# Editing a minibinder against L-2,4-diaminobutyric acid acetyltransferase

The target was L-2,4-diaminobutyric acid acetyltransferase from Actinomycetes, an enzyme of ectoine biosynthesis.

Target sequence: MWRIARDSQTLDLNSSYAYILFARDFASTCRVAVVDGEIAGFVIGYRRPETPDTVFVWQVAVDEAFRGLGLAGRMLDSLVEDGVADGSIRMLETTITDDNPASQRTFASFAARWGGASVTVRPLFERDHFPEEGEHEPEPLYEIGPLAAQH

Starting binder, 75 residues: MNLEIKKVENAKELLKIFEVLYDIFKNDEFDKWPMLAQPGTRHLSKEQMLRFMEMMISMLEKFKKINEALAAASQ

A model of the two together, with the target as the first chain:
Amino acid sequence: MWRIARDSQTLDLNSSYAYILFARDFASTCRVAVVDGEIAGFVIGYRRPETPDTVFVWQVAVDEAFRGLGLAGRMLDSLVEDGVADGSIRMLETTITDDNPASQRTFASFAARWGGASVTVRPLFERDHFPEEGEHEPEPLYEIGPLAAQH
Amino acid sequence: MNLEIKKVENAKELLKIFEVLYDIFKNDEFDKWPMLAQPGTRHLSKEQMLRFMEMMISMLEKFKKINEALAAASQ
């Protein structure tokens, strides 16, 4: 009993440390745009574990009320600039819906700013991962790179 | 106007972002918050996305509580 209680306390401490590490590491690939003290946009991303020089951008959103300020582009630039400069980030990946030309322009402009990076589009998942036909098209994965430092 | 692009530095800030994202999905606020990246929308239901976000929020609430306890202990 005494040993079990001590071991339980040790596990709680290790769990706490792991949570702190995960929060720090996930936060490092997130950005927020703040205008006059209000959240106007955000980026949520992560480094791909198998290819850690690739940042996968999971969510990007900008409040419509703050449209026209370049917030998405500014957040994306902030996300990659240190890692491109030190060579730890070489690629950015994201998914863009086919009916979103504003997003397509945002990421095309991003690619142009970061060394004229190539934009390649391929299915996120192979078609054989889905049991149905035609109704579940693979999501379009945008692969942007290699990223190069801005002038 | 004061515009700032900030790095997210702690679980409290990350939690706020996930709460905004959750409310966008929960309340269908996509006109107010046009999304530029939307992975999983063809293959996951809105309810599955909300459950994933609830799991993330619950985990981040634990991170926030732990960070607050560590800060209090270090005074």

The site spanned several target strands, carrying V32, F42, I44, W58 and Q59, along with neighboring helices and loops, including an acidic loop around E139. The binder met it with two strands, two helices and their loops.

All structures and binding effects described here came from computation, not experiment. Each trial was made on the parent sequence, meaning the best design up to that point.

## 1. I5->V

With I5->V introduced into the binder, predicted binding stayed about the same. Isoleucine, on the binder's first strand, lay against target A33, R74 and M75. Valine, also branched and hydrophobic, reached the same residues, so the extra carbon appeared dispensable. The parent sequence kept I5.

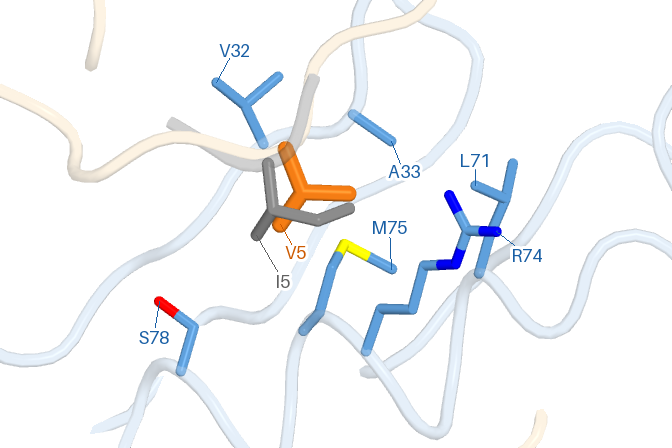
I5->V near target A33, R74 and M75, with the old side chain gray, the new one orange and target residues blue. The close-ups each come from a single predicted structure, whose polar contacts are dashed; the text counts only contacts that most of the models share.

## 2. I17->G

The complex bearing I17->G was predicted to be far looser than that of the parent sequence. I17 had extended from the binder's first helix onto target F42 and I44, and the variant could not be placed reliably. Glycine probably cost both hydrophobic packing and helix stability, since it lacks a side chain and makes the backbone flexible. The edit was dropped.

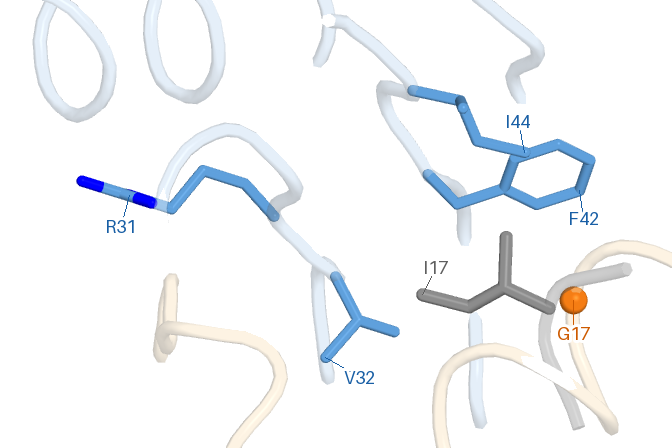
I17->G beside target V32, F42 and I44.

## 3. K6->E + L14->N + K16->H + K32->E

K6->E + L14->N + K16->H + K32->E was strongly unfavorable for predicted binding and was discarded. No dependable complex emerged, leaving only the old contacts as clues. Binder K6 and K32 had made backbone hydrogen bonds to target V32 and E64, respectively, while K16 only grazed target I39. Binder L14 had rested on target F26 and C30, a nonpolar patch ill suited to asparagine. That made L14->N a plausible cause, though it was not tested alone.

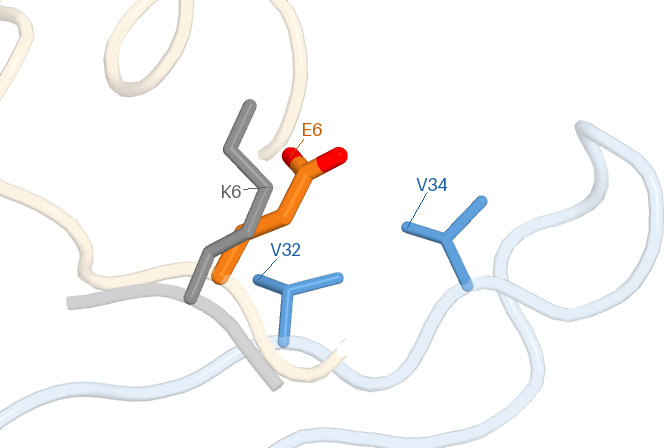
K6->E beside target V32 and V34.

## 4. N2->S

Modelling placed N2->S level with the parent sequence, which was retained. Both residues at this binder loop position hydrogen-bonded to target D36 through their backbone. Those atoms survive a side-chain swap, which likely explained the tolerance.

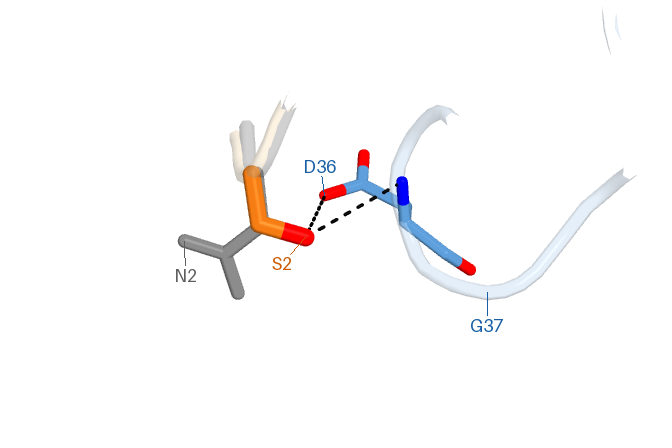
N2->S near target D36 and G37.

## 5. M1->R

The next edit, M1->R, raised the predicted affinity. The binder's N-terminal methionine had touched target V35 and L69, whereas arginine kept only V35. Farther away, binder M35 gained packing against target V60, V62 and A72, while binder L21, I24 and W33 lost some of theirs. These mixed changes did not clearly explain the gain. R1 entered the parent sequence.

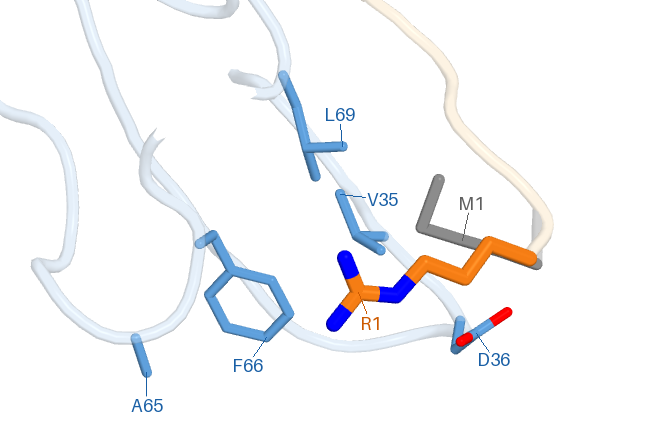
M1->R with target V35, D36, F66 and L69.

## 6. F63->A

When F63->A was introduced, predicted binding improved. Phenylalanine on the binder's second helix had leaned on target I20 and A23, and alanine met target Y19 instead. A small side chain that favors helices may have let the two surfaces settle together more comfortably than the bulky ring did. A63 was carried forward.

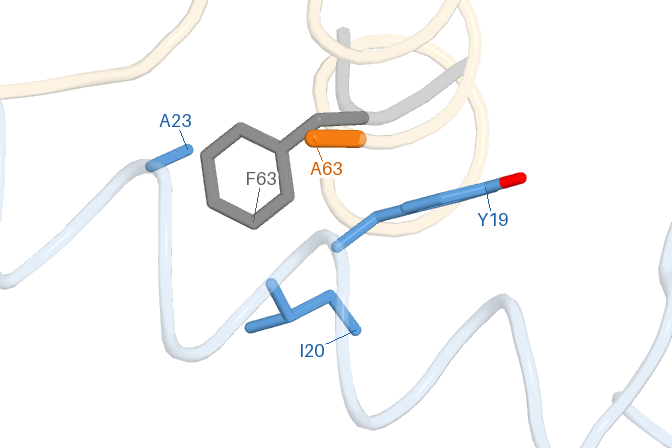
F63->A facing target Y19, I20 and A23.

## 7. R1->N + N2->Y + L21->Q + D31->K

The modelled complex with R1->N + N2->Y + L21->Q + D31->K was looser, so the parent sequence stood. Binder N1 touched target D36, Y2 preserved the backbone bonds to it, and position 31 remained at the fringe of target E64.

On the binder's first helix, L21 had covered target F42 and W58. Glutamine kept W58 and hydrogen-bonded to target Q59 but lost F42. Binder K32 also gained a salt bridge to target D63, while binder M35 lost the packing acquired in trial 5. The new polar contacts apparently did not repay the hydrophobic losses, though no single edit could be blamed.

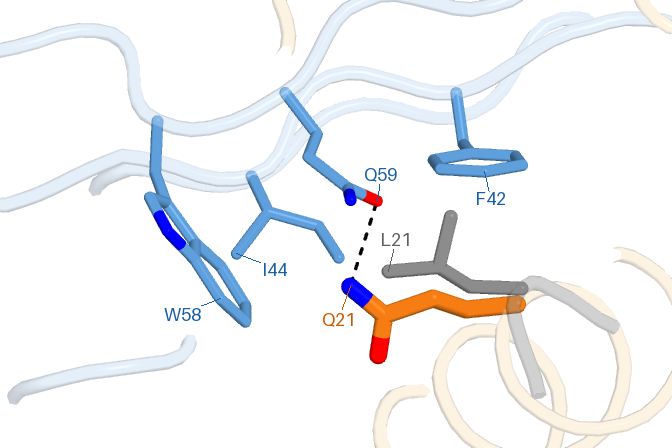
L21->Q among target F42, I44, W58 and Q59.

## 8. W33->V + M35->R + T41->R + R42->S

W33->V + M35->R + T41->R + R42->S was computed to be highly unfavorable for binding and was not kept. These binder loop edits left no trustworthy bound structure. Previously, W33 had covered target F42 and A61 through D63, and M35 had nestled among target V60, V62 and A72. T41 had made little contact, while R42 paired with target E139. Shrinking the ring, putting charge in a largely nonpolar spot and removing a salt bridge could each have contributed.

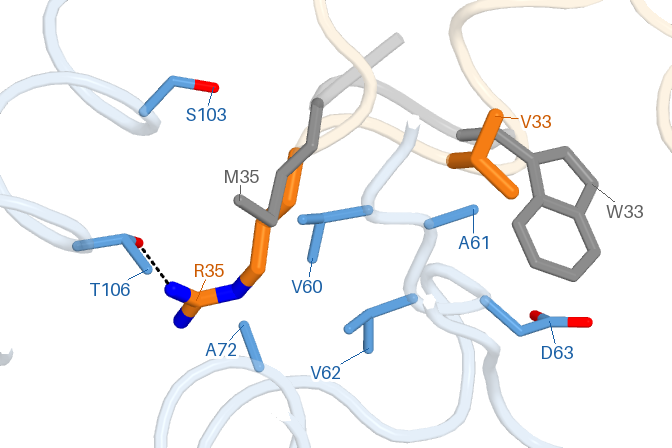
W33->V + M35->R near target V60, A61, V62, D63 and A72.

## 9. R1->M + E4->T + F25->Y + P39->S

The prediction put R1->M + E4->T + F25->Y + P39->S above the parent sequence, and all four edits were carried forward. The restored binder M1 lay against target V35, F66 and L69, where arginine had by then only brushed target D36. T4 kept the backbone bond to target V34. On the first helix, F25 had lacked a steady partner, whereas Y25, with its added hydroxyl, hydrogen-bonded to target Q59.

Binder P39 had also lacked steady contact in the parent sequence. Serine fitted against target F56, W58 and T95, bonding to W58 and Q59 through its backbone and to T95 through its side chain. Proline has no backbone NH to donate, so replacing it may have helped this loop pair with the target strand. The gain belonged to the set, however, and did not show that methionine alone beat arginine.

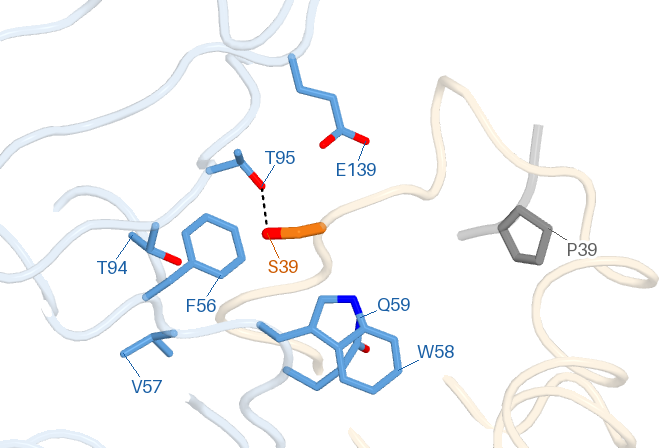
P39->S near target F56, W58, Q59 and T95, with the old binder laid onto the new pose.

## 10. N67->E

N67->E neither raised nor lowered the expected affinity. Asparagine, late in the binder's second helix, had scarcely reached target I20, and glutamate found no lasting partner. There was probably little here to lose, and N67 stayed.

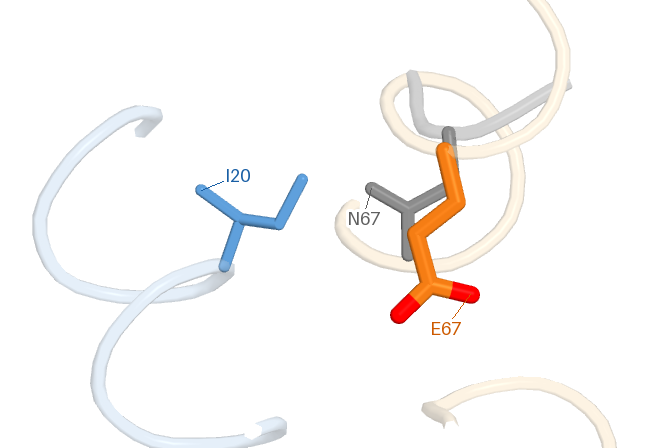
N67->E near target I20.

## 11. K7->R

Introducing K7->R left predicted binding essentially unchanged. Both side chains reached from the binder's first strand to target S28 and R31. Arginine brought its positive charge close to that of R31, but any repulsion seemed too small to matter. The parent sequence kept lysine.

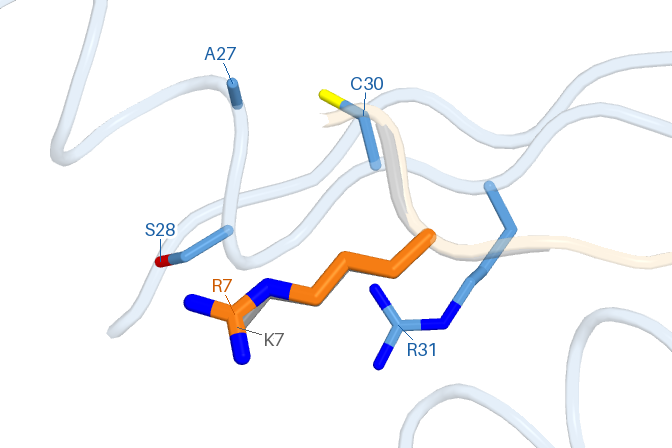
K7->R beside target S28 and R31.

## 12. L70->E

The complex bearing L70->E was predicted to be about as tight as before. Leucine and glutamate alike only skimmed target I20 from the end of the binder's second helix. A charge at this rim could presumably stay in water at little cost. The edit was not adopted.

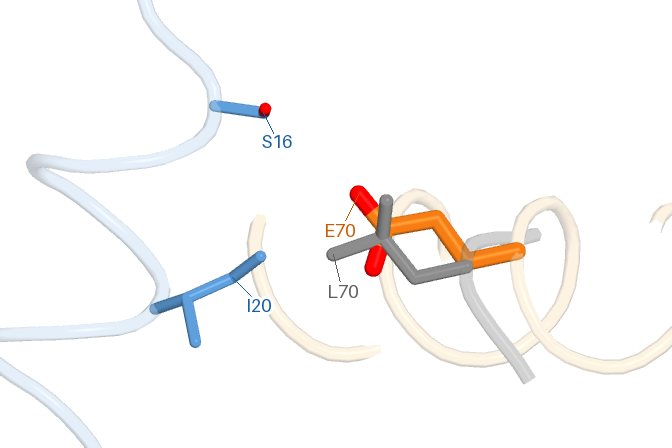
L70->E near target S16 and I20.

## 13. K7->W + M35->Q + M56->I + K62->Y

K7->W + M35->Q + M56->I + K62->Y was very unfavorable for modelled binding and was set aside. Binder W7 kept target R31 but lost S28. Q35 held the backbone bond to target N100 but gave up methionine's packing against target Q59 and A61. On the second helix, I56 lost target F26, although Y62 extended its reach from target Y19 to L11 and S16.

Binder Y25 and S39 also lost their hydrogen bonds to target Q59. Disruption around Q59 may therefore have mattered, but the four edits could not be separated.

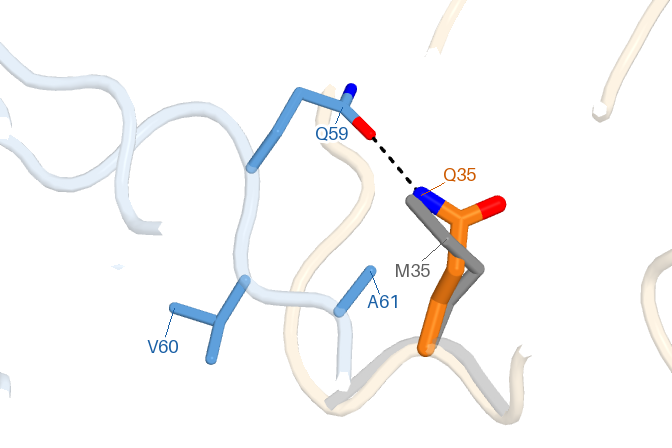
M35->Q alongside target Q59, V60 and A61.

## 14. V20->A

V20->A ranked level with the parent sequence in predicted binding. Valine on the binder's first helix had pressed against target F42, which alanine hardly reached. Binder I17, L21, I24 and W33 also covered that ring, perhaps making this contact redundant. V20 was retained.

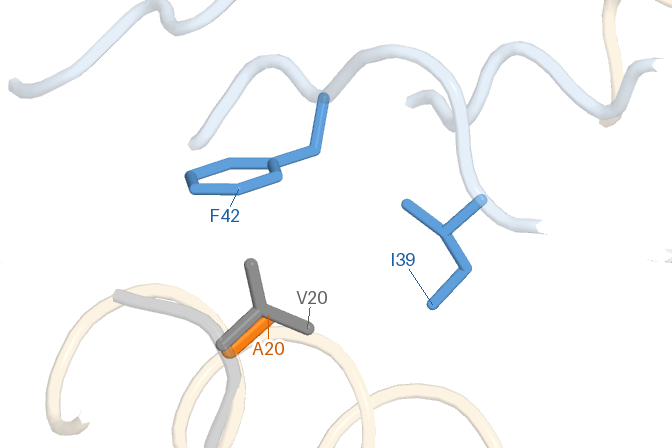
V20->A next to target I39 and F42.

## 15. H43->R

With H43->R, computed affinity neither rose nor fell. Histidine in this binder loop had touched target F130 and E139 and bonded to the E139 backbone. Arginine kept F130 and bonded to the backbone of target F125 instead. The exchange appeared roughly even, and H43 stayed.

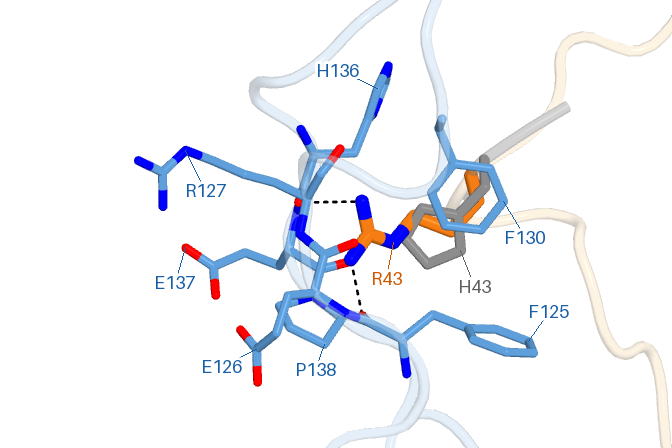
H43->R among target F125, F130, H136 and P138.

## 16. T4->L + W33->R + P34->E + I66->T

When T4->L + W33->R + P34->E + I66->T was introduced, predicted binding weakened. Binder L4 preserved the backbone bond to target V34, and T66 still met target S16 and I20. R33 kept target V62 and D63 but lost tryptophan's contacts with I39, A40, F42 and A61. Binder E34 gained a salt bridge to target R67. The lost aromatic packing was a likely cost, though this trial did not isolate it. The set was rejected.

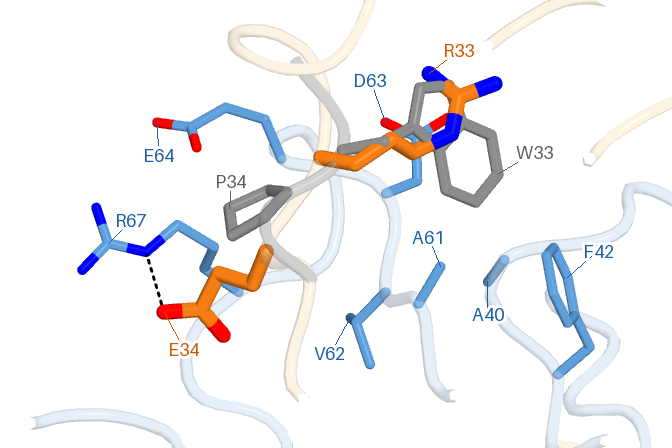
W33->R + P34->E near target F42, V62, D63 and R67.

## 17. W33->Q

The complex with W33->Q alone was predicted to be far looser, and tryptophan stayed. Its broad ring had spanned target I39, A40, F42, A61, V62 and D63, of which glutamine retained only D63. A smaller, polar side chain apparently could not cover this mostly hydrophobic patch. The milder loss in trial 16 might have reflected arginine's longer chain or help from the accompanying edits.

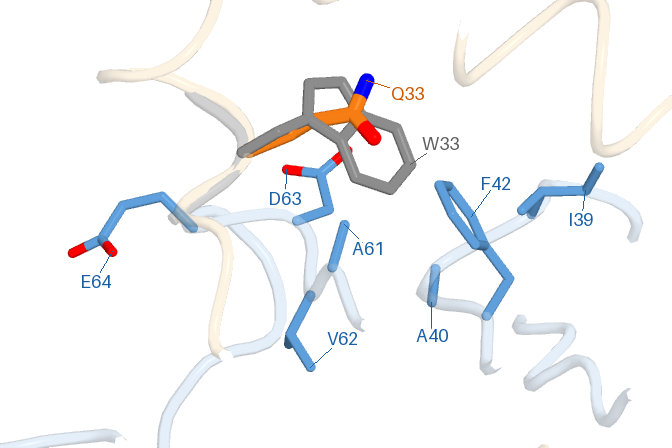
W33->Q with target I39, A40, F42, A61, V62 and D63.

## The final design and what the target favored

The best design came from trial 9 and was predicted to bind far better than the start, from which it differed by E4->T + F25->Y + P39->S + F63->A.

Final sequence: MNLTIKKVENAKELLKIFEVLYDIYKNDEFDKWPMLAQSGTRHLSKEQMLRFMEMMISMLEKAKKINEALAAASQ

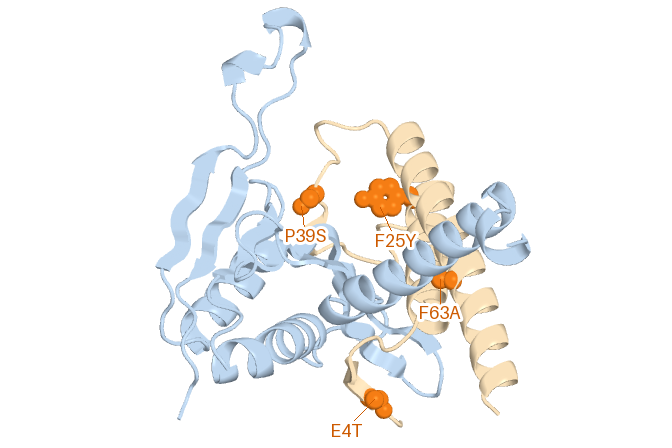
The final complex, with the target pale blue, the binder pale orange and side chains that differ from the start as orange spheres.

The predictions favored hydrophobic cover over the target's strands. Single edits gave the clearest support to a large aromatic residue at binder position 33 and a substantial nonpolar one at 17, both touching target F42. Grouped edits suggested, less firmly, keeping binder L14, L21, M35 and M56 nonpolar. At binder position 63, alanine was preferred to phenylalanine.

Around this core, the favored design made backbone hydrogen bonds along target C30 to D36 and W58 to E64. Binder Y25 and S39 added hydroxyl groups suited to target Q59 and T95, although their individual worth remained unresolved. Binder positions 2, 5, 7, 20, 43, 67 and 70 tolerated the single edits tried without benefiting.

The predictions argued against glycine at binder position 17, polar replacements for binder W33, and combinations that gave up central hydrophobic packing, even when they gained a hydrogen bond or salt bridge in return.